A nanobody against a Bartonella cobalamin biosynthesis protein

The target was a cobalamin biosynthesis protein from an unclassified Bartonella, possibly a single domain of it.

Target sequence: MMCDIIKKKYCLAVGASSKANNIDAVKELQQALDGLEIQFSFIATLDKFRHSVWLPYLESYFAVPIFLLPISSLQKHQPHIEKPSMKVFQETGYYGIAEALALAAFDGNAKLIVPKTVCCGFTYAIACENF

Starting nanobody, numbered sequentially like the target: QVQLVESGGGSVQAGGSLRLSCAASGSTSNIRVMGWFRQAPGKEREGVAALLRRTGRTYYADSVKGRFTVSLDNAKNTVYLQMNSLKPEDTALYYCAAHSVTRPSGTNRGTTTYWGQGTQVTVSA

Modelled complex:
Amino acid sequence: MMCDIIKKKYCLAVGASSKANNIDAVKELQQALDGLEIQFSFIATLDKFRHSVWLPYLESYFAVPIFLLPISSLQKHQPHIEKPSMKVFQETGYYGIAEALALAAFDGNAKLIVPKTVCCGFTYAIACENF
Amino acid sequence: QVQLVESGGGSVQAGGSLRLSCAASGSTSNIRVMGWFRQAPGKEREGVAALLRRTGRTYYADSVKGRFTVSLDNAKNTVYLQMNSLKPEDTALYYCAAHSVTRPSGTNRGTTTYWGQGTQVTVSA
Repeated sequence: MMCDIIKKKYCLAVGASSKANNIDAVKELQQALDGLEIQFSFIATLDKFRHSVWLPYLESYFAVPIFLLPISSLQKHQPHIEKPSMKVFQETGYYGIAEALALAAFDGNAKLIVPKTVCCGFTYAIACENF
Repeated sequence: QVQLVESGGGSVQAGGSLRLSCAASGSTSNIRVMGWFRQAPGKEREGVAALLRRTGRTYYADSVKGRFTVSLDNAKNTVYLQMNSLKPEDTALYYCAAHSVTRPSGTNRGTTTYWGQGTQVTVSA
């Protein structure tokens, strides 16, 4: 709401499992995101996904810049995530990747408007910059 | 309308190589992504490799990184998949796919996926 009034920027943060290779999974994610009626300013994802097969379909569909962030940049945003995961913490040392990625894309000057959401092998979160 | 014709499939022993080709014809100007998918019996079709036409950047499934290389010959509208170090798990029907995007900006987007008929790749142990 407040982001729409002042023309604030929106970030879509995306992570993926191996199941995200399915074209139907990519289309399902696109449909879910279109239902939110948000014009994203950019997409953020981890650097390890720079060559992932799903990325060009999202890039072409939304036609916005892709920012690749190192996982280390997520550390200071761990206390601010809304849906922590102990499983992810045990595997990575981070309680949440998608939400931290969305916050890190604005260097923490943002709020989550869509918390971590799982869809068909994708995990995403959406943040809007603060003012 | 876009037509895609694959070739290059066949049988090979594990460790071998194959090169798939996919020639695109018709109304190709709105194609943004060309790539390869595969489907093994009883499994869902999965993405293998993709190439973003505008930039030439290439993308791969984790299971094929370092073994497969996708490339495009723009003059021939032909995408290739070089498959090296093949494993029995790579056995599948391989499809060429072309993604067309008609509204590349804004929230009202249309996509069309064109598929080839598929070419069989069989890797024996």

All structures and effects on binding described here were computed, not measured.

The first round changed Y to L at position 59, in the binder's CDR2, and predicted affinity decreased sharply. The tyrosine had rested against target R50, H51, S52, L55 and P56, where a loop meets a helix. With leucine, the binder could not be placed reliably, perhaps because the smaller side chain could not cover that broad patch. The starting design remained the current lead.

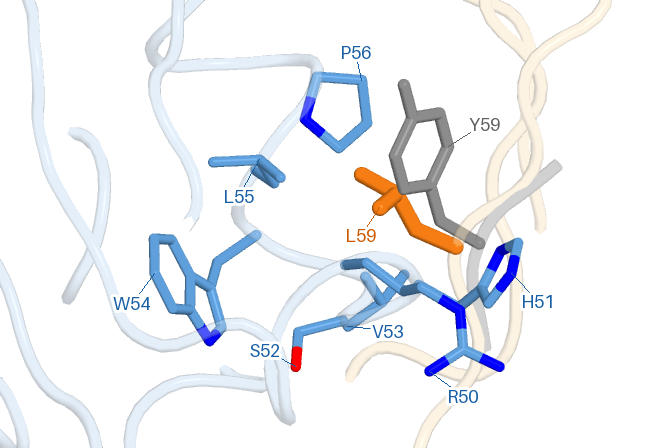
Y to L at position 59, overlaid on the earlier pose near target H51, S52, L55 and P56, with the old side chain gray, the new one orange and target residues blue. Each close-up shows one of several predicted models, with close polar atoms joined by dashes; the description keeps to bonds found in a majority of the models.

P to L at position 104, in CDR3, brought a predicted gain and entered the current lead. Neither residue made steady contact with the target, so the contacts do not explain the result. Removing proline's backbone constraint may have helped the loop settle.

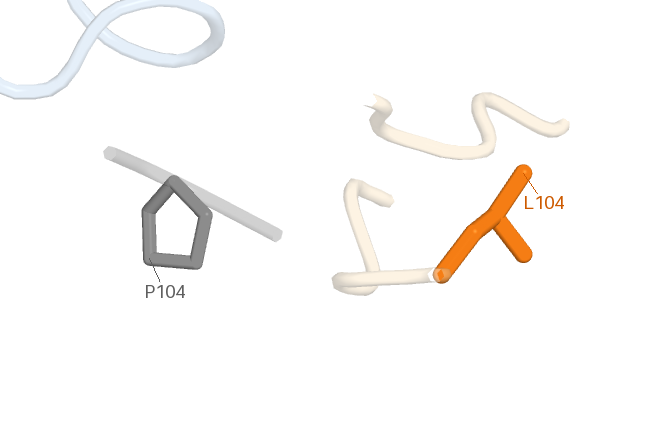
P to L at position 104, with the old binder overlaid on the new pose and no target residue near enough to show.

Y to R at position 59 produced a large predicted loss and was discarded. The ring had lain against target H51, S52, L55 and P56, whereas the arginine variant had no dependable pose. Arginine is long but flexible and charged, and probably made a poor substitute for a flat ring on this partly nonpolar surface.

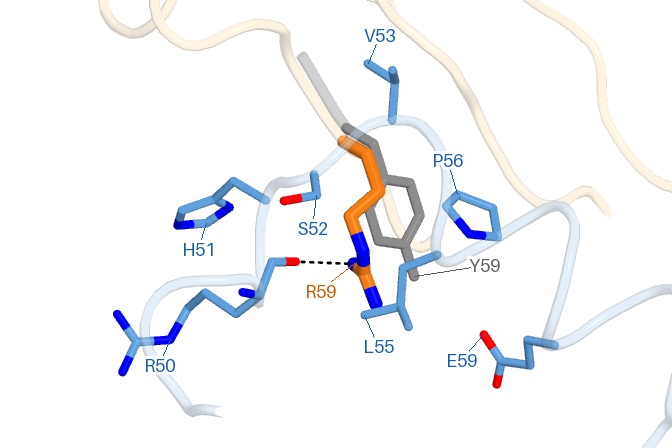
Y to R at position 59, beside target H51, S52, L55 and P56.

With V to A at position 101, in CDR3, predicted affinity fell steeply. Valine had packed against target Y61, and alanine left the binder's placement uncertain. Its lone methyl group was probably too short to reach the aromatic ring, and valine stayed.

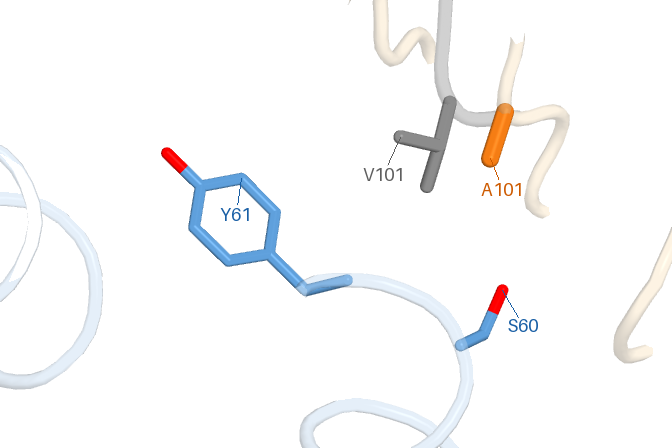
V to A at position 101, near target S60 and Y61.

The next round changed V to Y at position 33, in CDR1, for a large predicted loss. Valine had sat against P56 and Y57 on the target helix, and no convincing complex emerged with tyrosine. A site suited to a compact nonpolar group may have had no room for a ring, so the change was dropped.

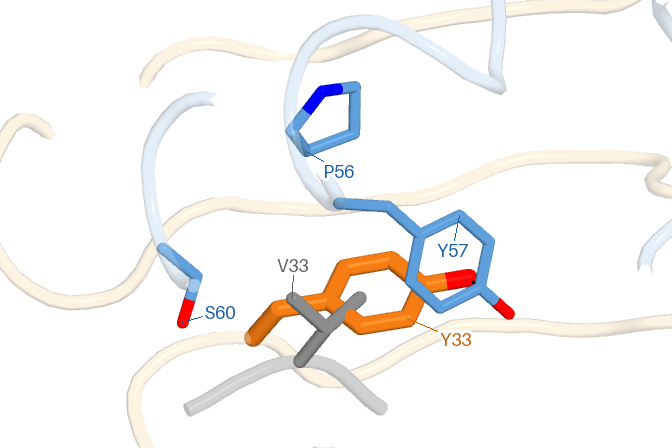
V to Y at position 33, facing target P56, Y57 and S60.

L to W at position 52, in CDR2, also decreased predicted affinity greatly and was set aside. Leucine had packed against target E59, whose side chain offers a short hydrocarbon stretch below its charge. The tryptophan variant lacked a reliable pose, suggesting that the rigid double ring fitted poorly beside the helix.

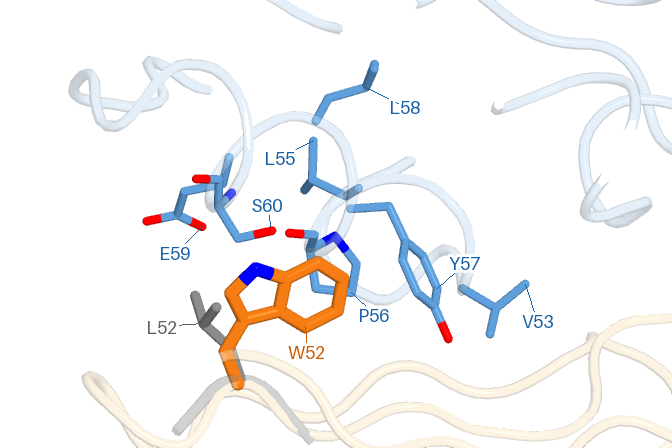
L to W at position 52, overlaid on the earlier pose near target P56, E59 and S60.

R to M at position 32, in CDR1, was paired with Y to L at position 59, and the predicted loss was large. Binder R32 had packed on target S60, and binder Y59 on target H51, S52, L55 and P56, but the variant's position could not be established. Leucine at 59 had already been damaging alone, so this round said little about methionine. Neither change was kept.

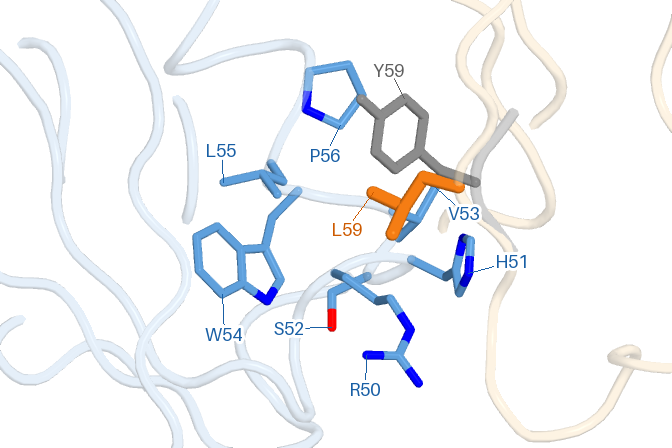
Y to L at position 59, overlaid on the earlier pose beside target H51, S52, L55 and P56.

A to V at position 50, in CDR2, led to a steep decrease in predicted affinity. Alanine had only grazed target V53, P56 and Y57, and valine gave no trustworthy arrangement of the two proteins. Light contact need not mean spare room, and two extra methyl groups may have crowded the site. Alanine was retained.

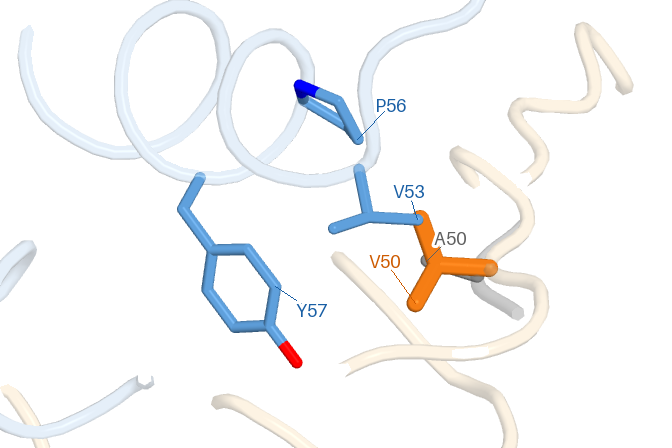
A to V at position 50, next to target V53, P56 and Y57.

H to Y at position 99, in CDR3, increased predicted affinity greatly. Histidine had packed against target Y57. Tyrosine kept that contact, added packing on target S60 and formed a hydrogen bond with target Q30, while binder V101 also gained contact with S60. The longer, hydroxyl-tipped ring apparently linked two stretches of target helix. This variant became the current lead.

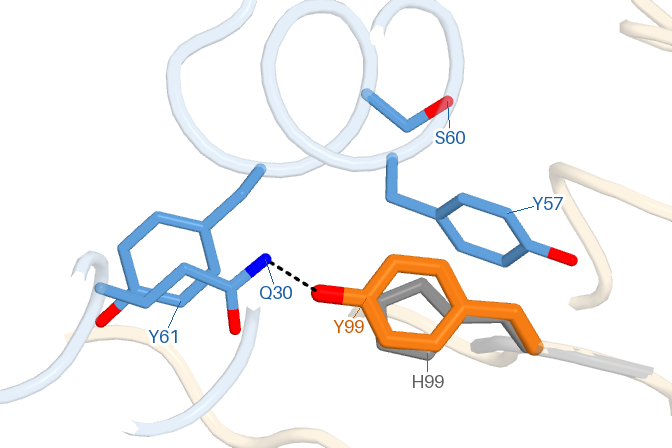
H to Y at position 99, among target Q30, Y57, S60 and Y61.

A round combining A to H at position 50 with T to H at position 58, both in CDR2, gave a large predicted loss. Alanine had packed on target Y57; its replacement hydrogen-bonded to that residue and packed on target V53. Position 58 lost its faint touch on target H51. Binder R57 and Y59 gained polar bonds to target E59, and binder K65 one to target H51. However, the framework lost the packing of F37 on target I23 and the hydrogen bonds of E44 and G47 to target N22 and N21, respectively. The binder seems to have shifted at the expense of those anchors, though neither change could be singled out. Both were dropped.

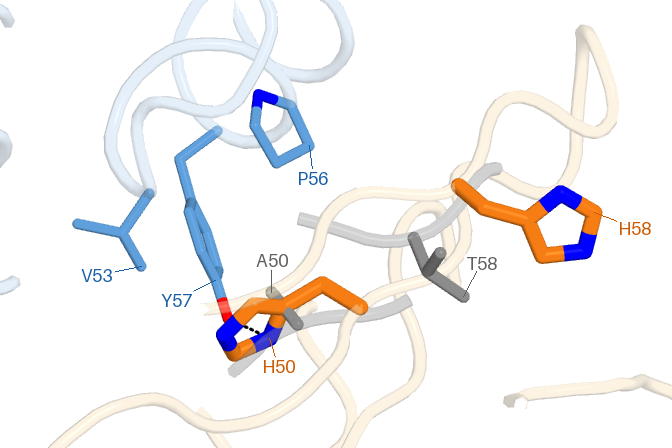
A to H at position 50 and T to H at position 58, with target V53, P56 and Y57.

Predicted affinity decreased sharply when Y to F at position 59 was combined with Y to V at position 99. No reliable pose remained to show the first tyrosine's packing around target H51 and P56, or the second's contacts with target Q30, Y57 and S60. Phenylalanine removed a hydroxyl, while valine removed both ring and hydroxyl. Their effects could not be separated, and both tyrosines stayed.

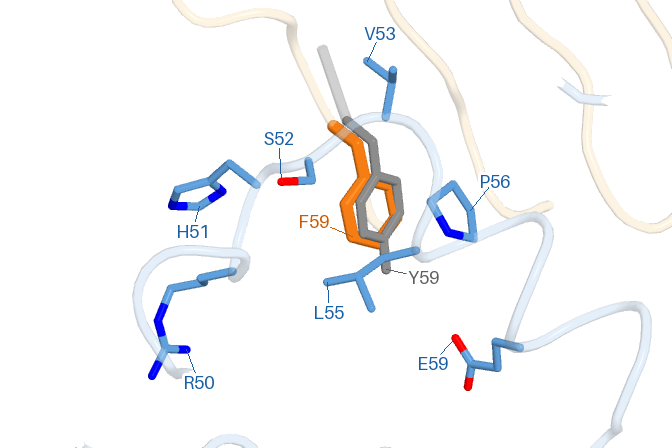
Y to F at position 59, near target H51, S52, L55 and P56.

T to R at position 113, in CDR3, caused a large predicted loss and was not carried forward. Threonine had just brushed target K27, and with arginine the binding arrangement became uncertain. A long, positively charged side chain beside a lysine could have brought both crowding and repulsion.

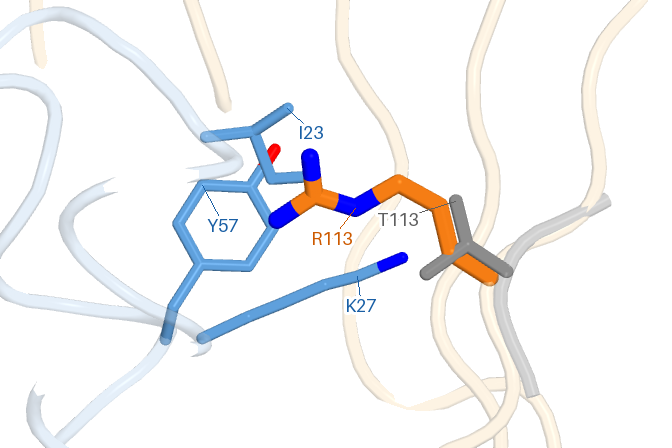
T to R at position 113, overlaid on the earlier pose near target I23, K27 and Y57.

L to I at position 52 lowered predicted affinity by a wide margin. Isoleucine kept leucine's contact with target E59 and added target P56. Binder R57 and Y59 gained polar bonds to target E59, and binder K65 met target H51, but binder Y99 and V101 lost their packing on target S60. Branching nearer the backbone may have nudged the binder out of place. As with tryptophan, shape seemed to matter more than nonpolar character, and leucine stayed.

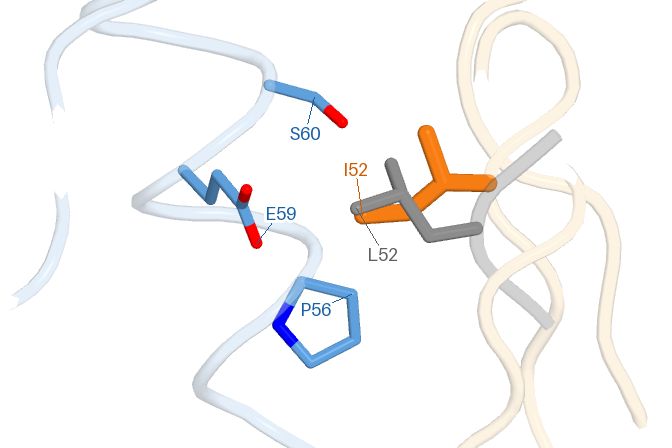
L to I at position 52, against target P56, E59 and S60.

R to A at position 32, together with T to S at position 111 in CDR3, yielded a predicted gain. Alanine made only slight contact with target S60, where arginine had packed, and serine preserved threonine's packing on target Y61. Elsewhere, binder L52 reached target P56, binder R103 hydrogen-bonded to the backbone of target S60, and binder R109 gained a salt bridge to target D34 while losing its hydrogen bond to the backbone of target Y61. Binder Y99 and V101 lost their packing on S60, as in the previous round, so losing it was not decisive alone. The smaller side chains may have let the loops resettle, but neither change was tested separately. Both entered the current lead.

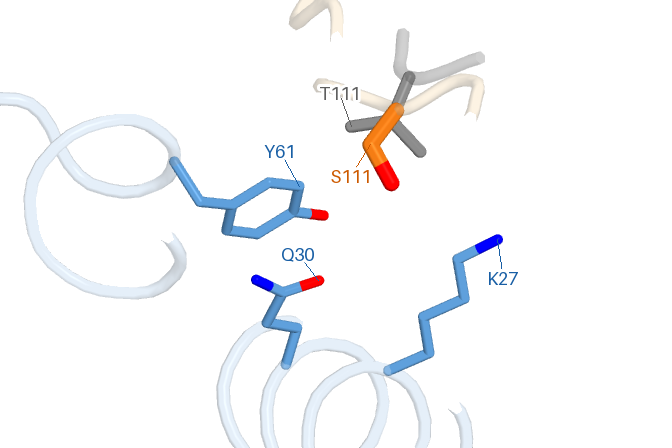
T to S at position 111, near target K27, Q30 and Y61.

G to W at position 35, in CDR1, resulted in a large predicted loss. Glycine had lain just within reach of target Y57, and the tryptophan variant could not be positioned with confidence. The largest side chain probably clashed where there had been none, and glycine was kept.

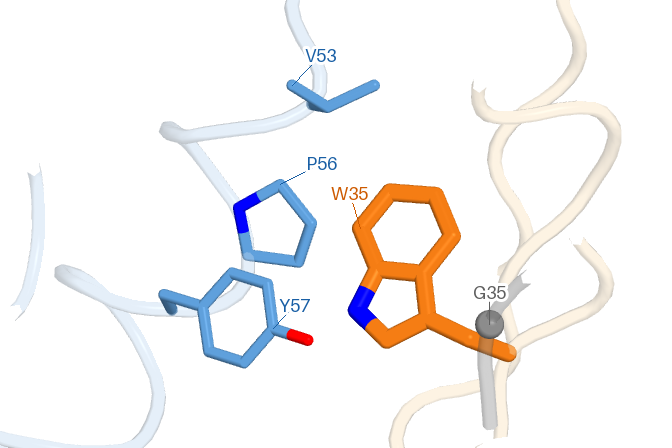
G to W at position 35, facing target V53, P56 and Y57.

R to K at position 103, in CDR3, left predicted affinity about the same. Arginine had hydrogen-bonded to the backbone of target S60 and Y61, whereas lysine held no steady contact. Binder V101 regained packing on S60 and binder R109 its bond to the Y61 backbone, which may have compensated. The current lead kept arginine.

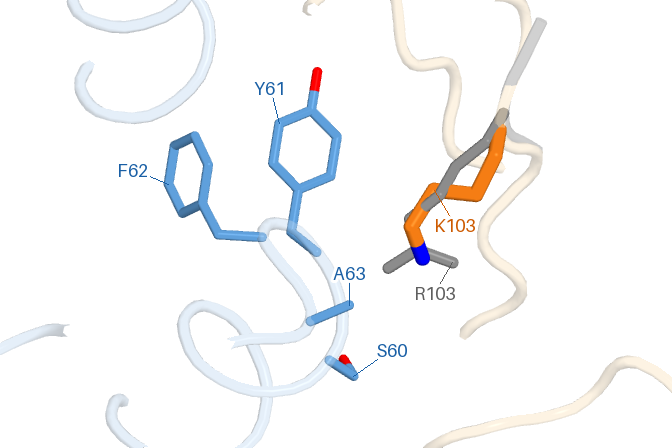
R to K at position 103, beside target S60, Y61, F62 and A63.

The best design overall carried R to A at position 32, H to Y at position 99, P to L at position 104 and T to S at position 111. It had a confidently modelled interface and a large predicted gain over the start.

Final sequence: QVQLVESGGGSVQAGGSLRLSCAASGSTSNIAVMGWFRQAPGKEREGVAALLRRTGRTYYADSVKGRFTVSLDNAKNTVYLQMNSLKPEDTALYYCAAYSVTRLSGTNRGSTTYWGQGTQVTVSA

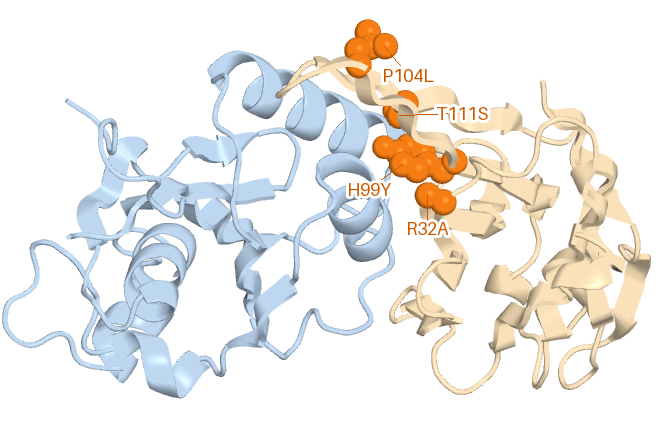
The final complex, with the target pale blue, the binder pale orange and side chains that differ from the start shown as orange spheres.

Against this target, the predictions favor a close fit along the helical surface from L55 to F62. Two binder tyrosines stand out: Y59 covers target H51, S52, L55 and P56, while Y99 packs on target Y57 and hydrogen-bonds to target Q30. Medium-sized nonpolar side chains suit the other packing sites, with binder V33 on target P56 and Y57, binder L52 on target P56 and E59, and binder V101 on target Y61. Binder positions 35 and 50 appear to need very small residues. Alanine at 32 with serine at 111 is favored as a pair, and leucine over proline at 104.

Around this core, the favored model has salt bridges from binder R54 to target E59 and binder R109 to target D34, and a hydrogen bond from binder T113 to target K27. The framework contributes too: F37 and W115 pack on target I23, and E44, G47 and Y60 hydrogen-bond to target N22, N21 and H51, respectively. Apart from T113, these residues were never varied. The predictions argue against added bulk at binder positions 33, 35, 50 and 52, isoleucine at 52, leucine or arginine at 59, trimming the valine at 101, and arginine at 113 beside target K27.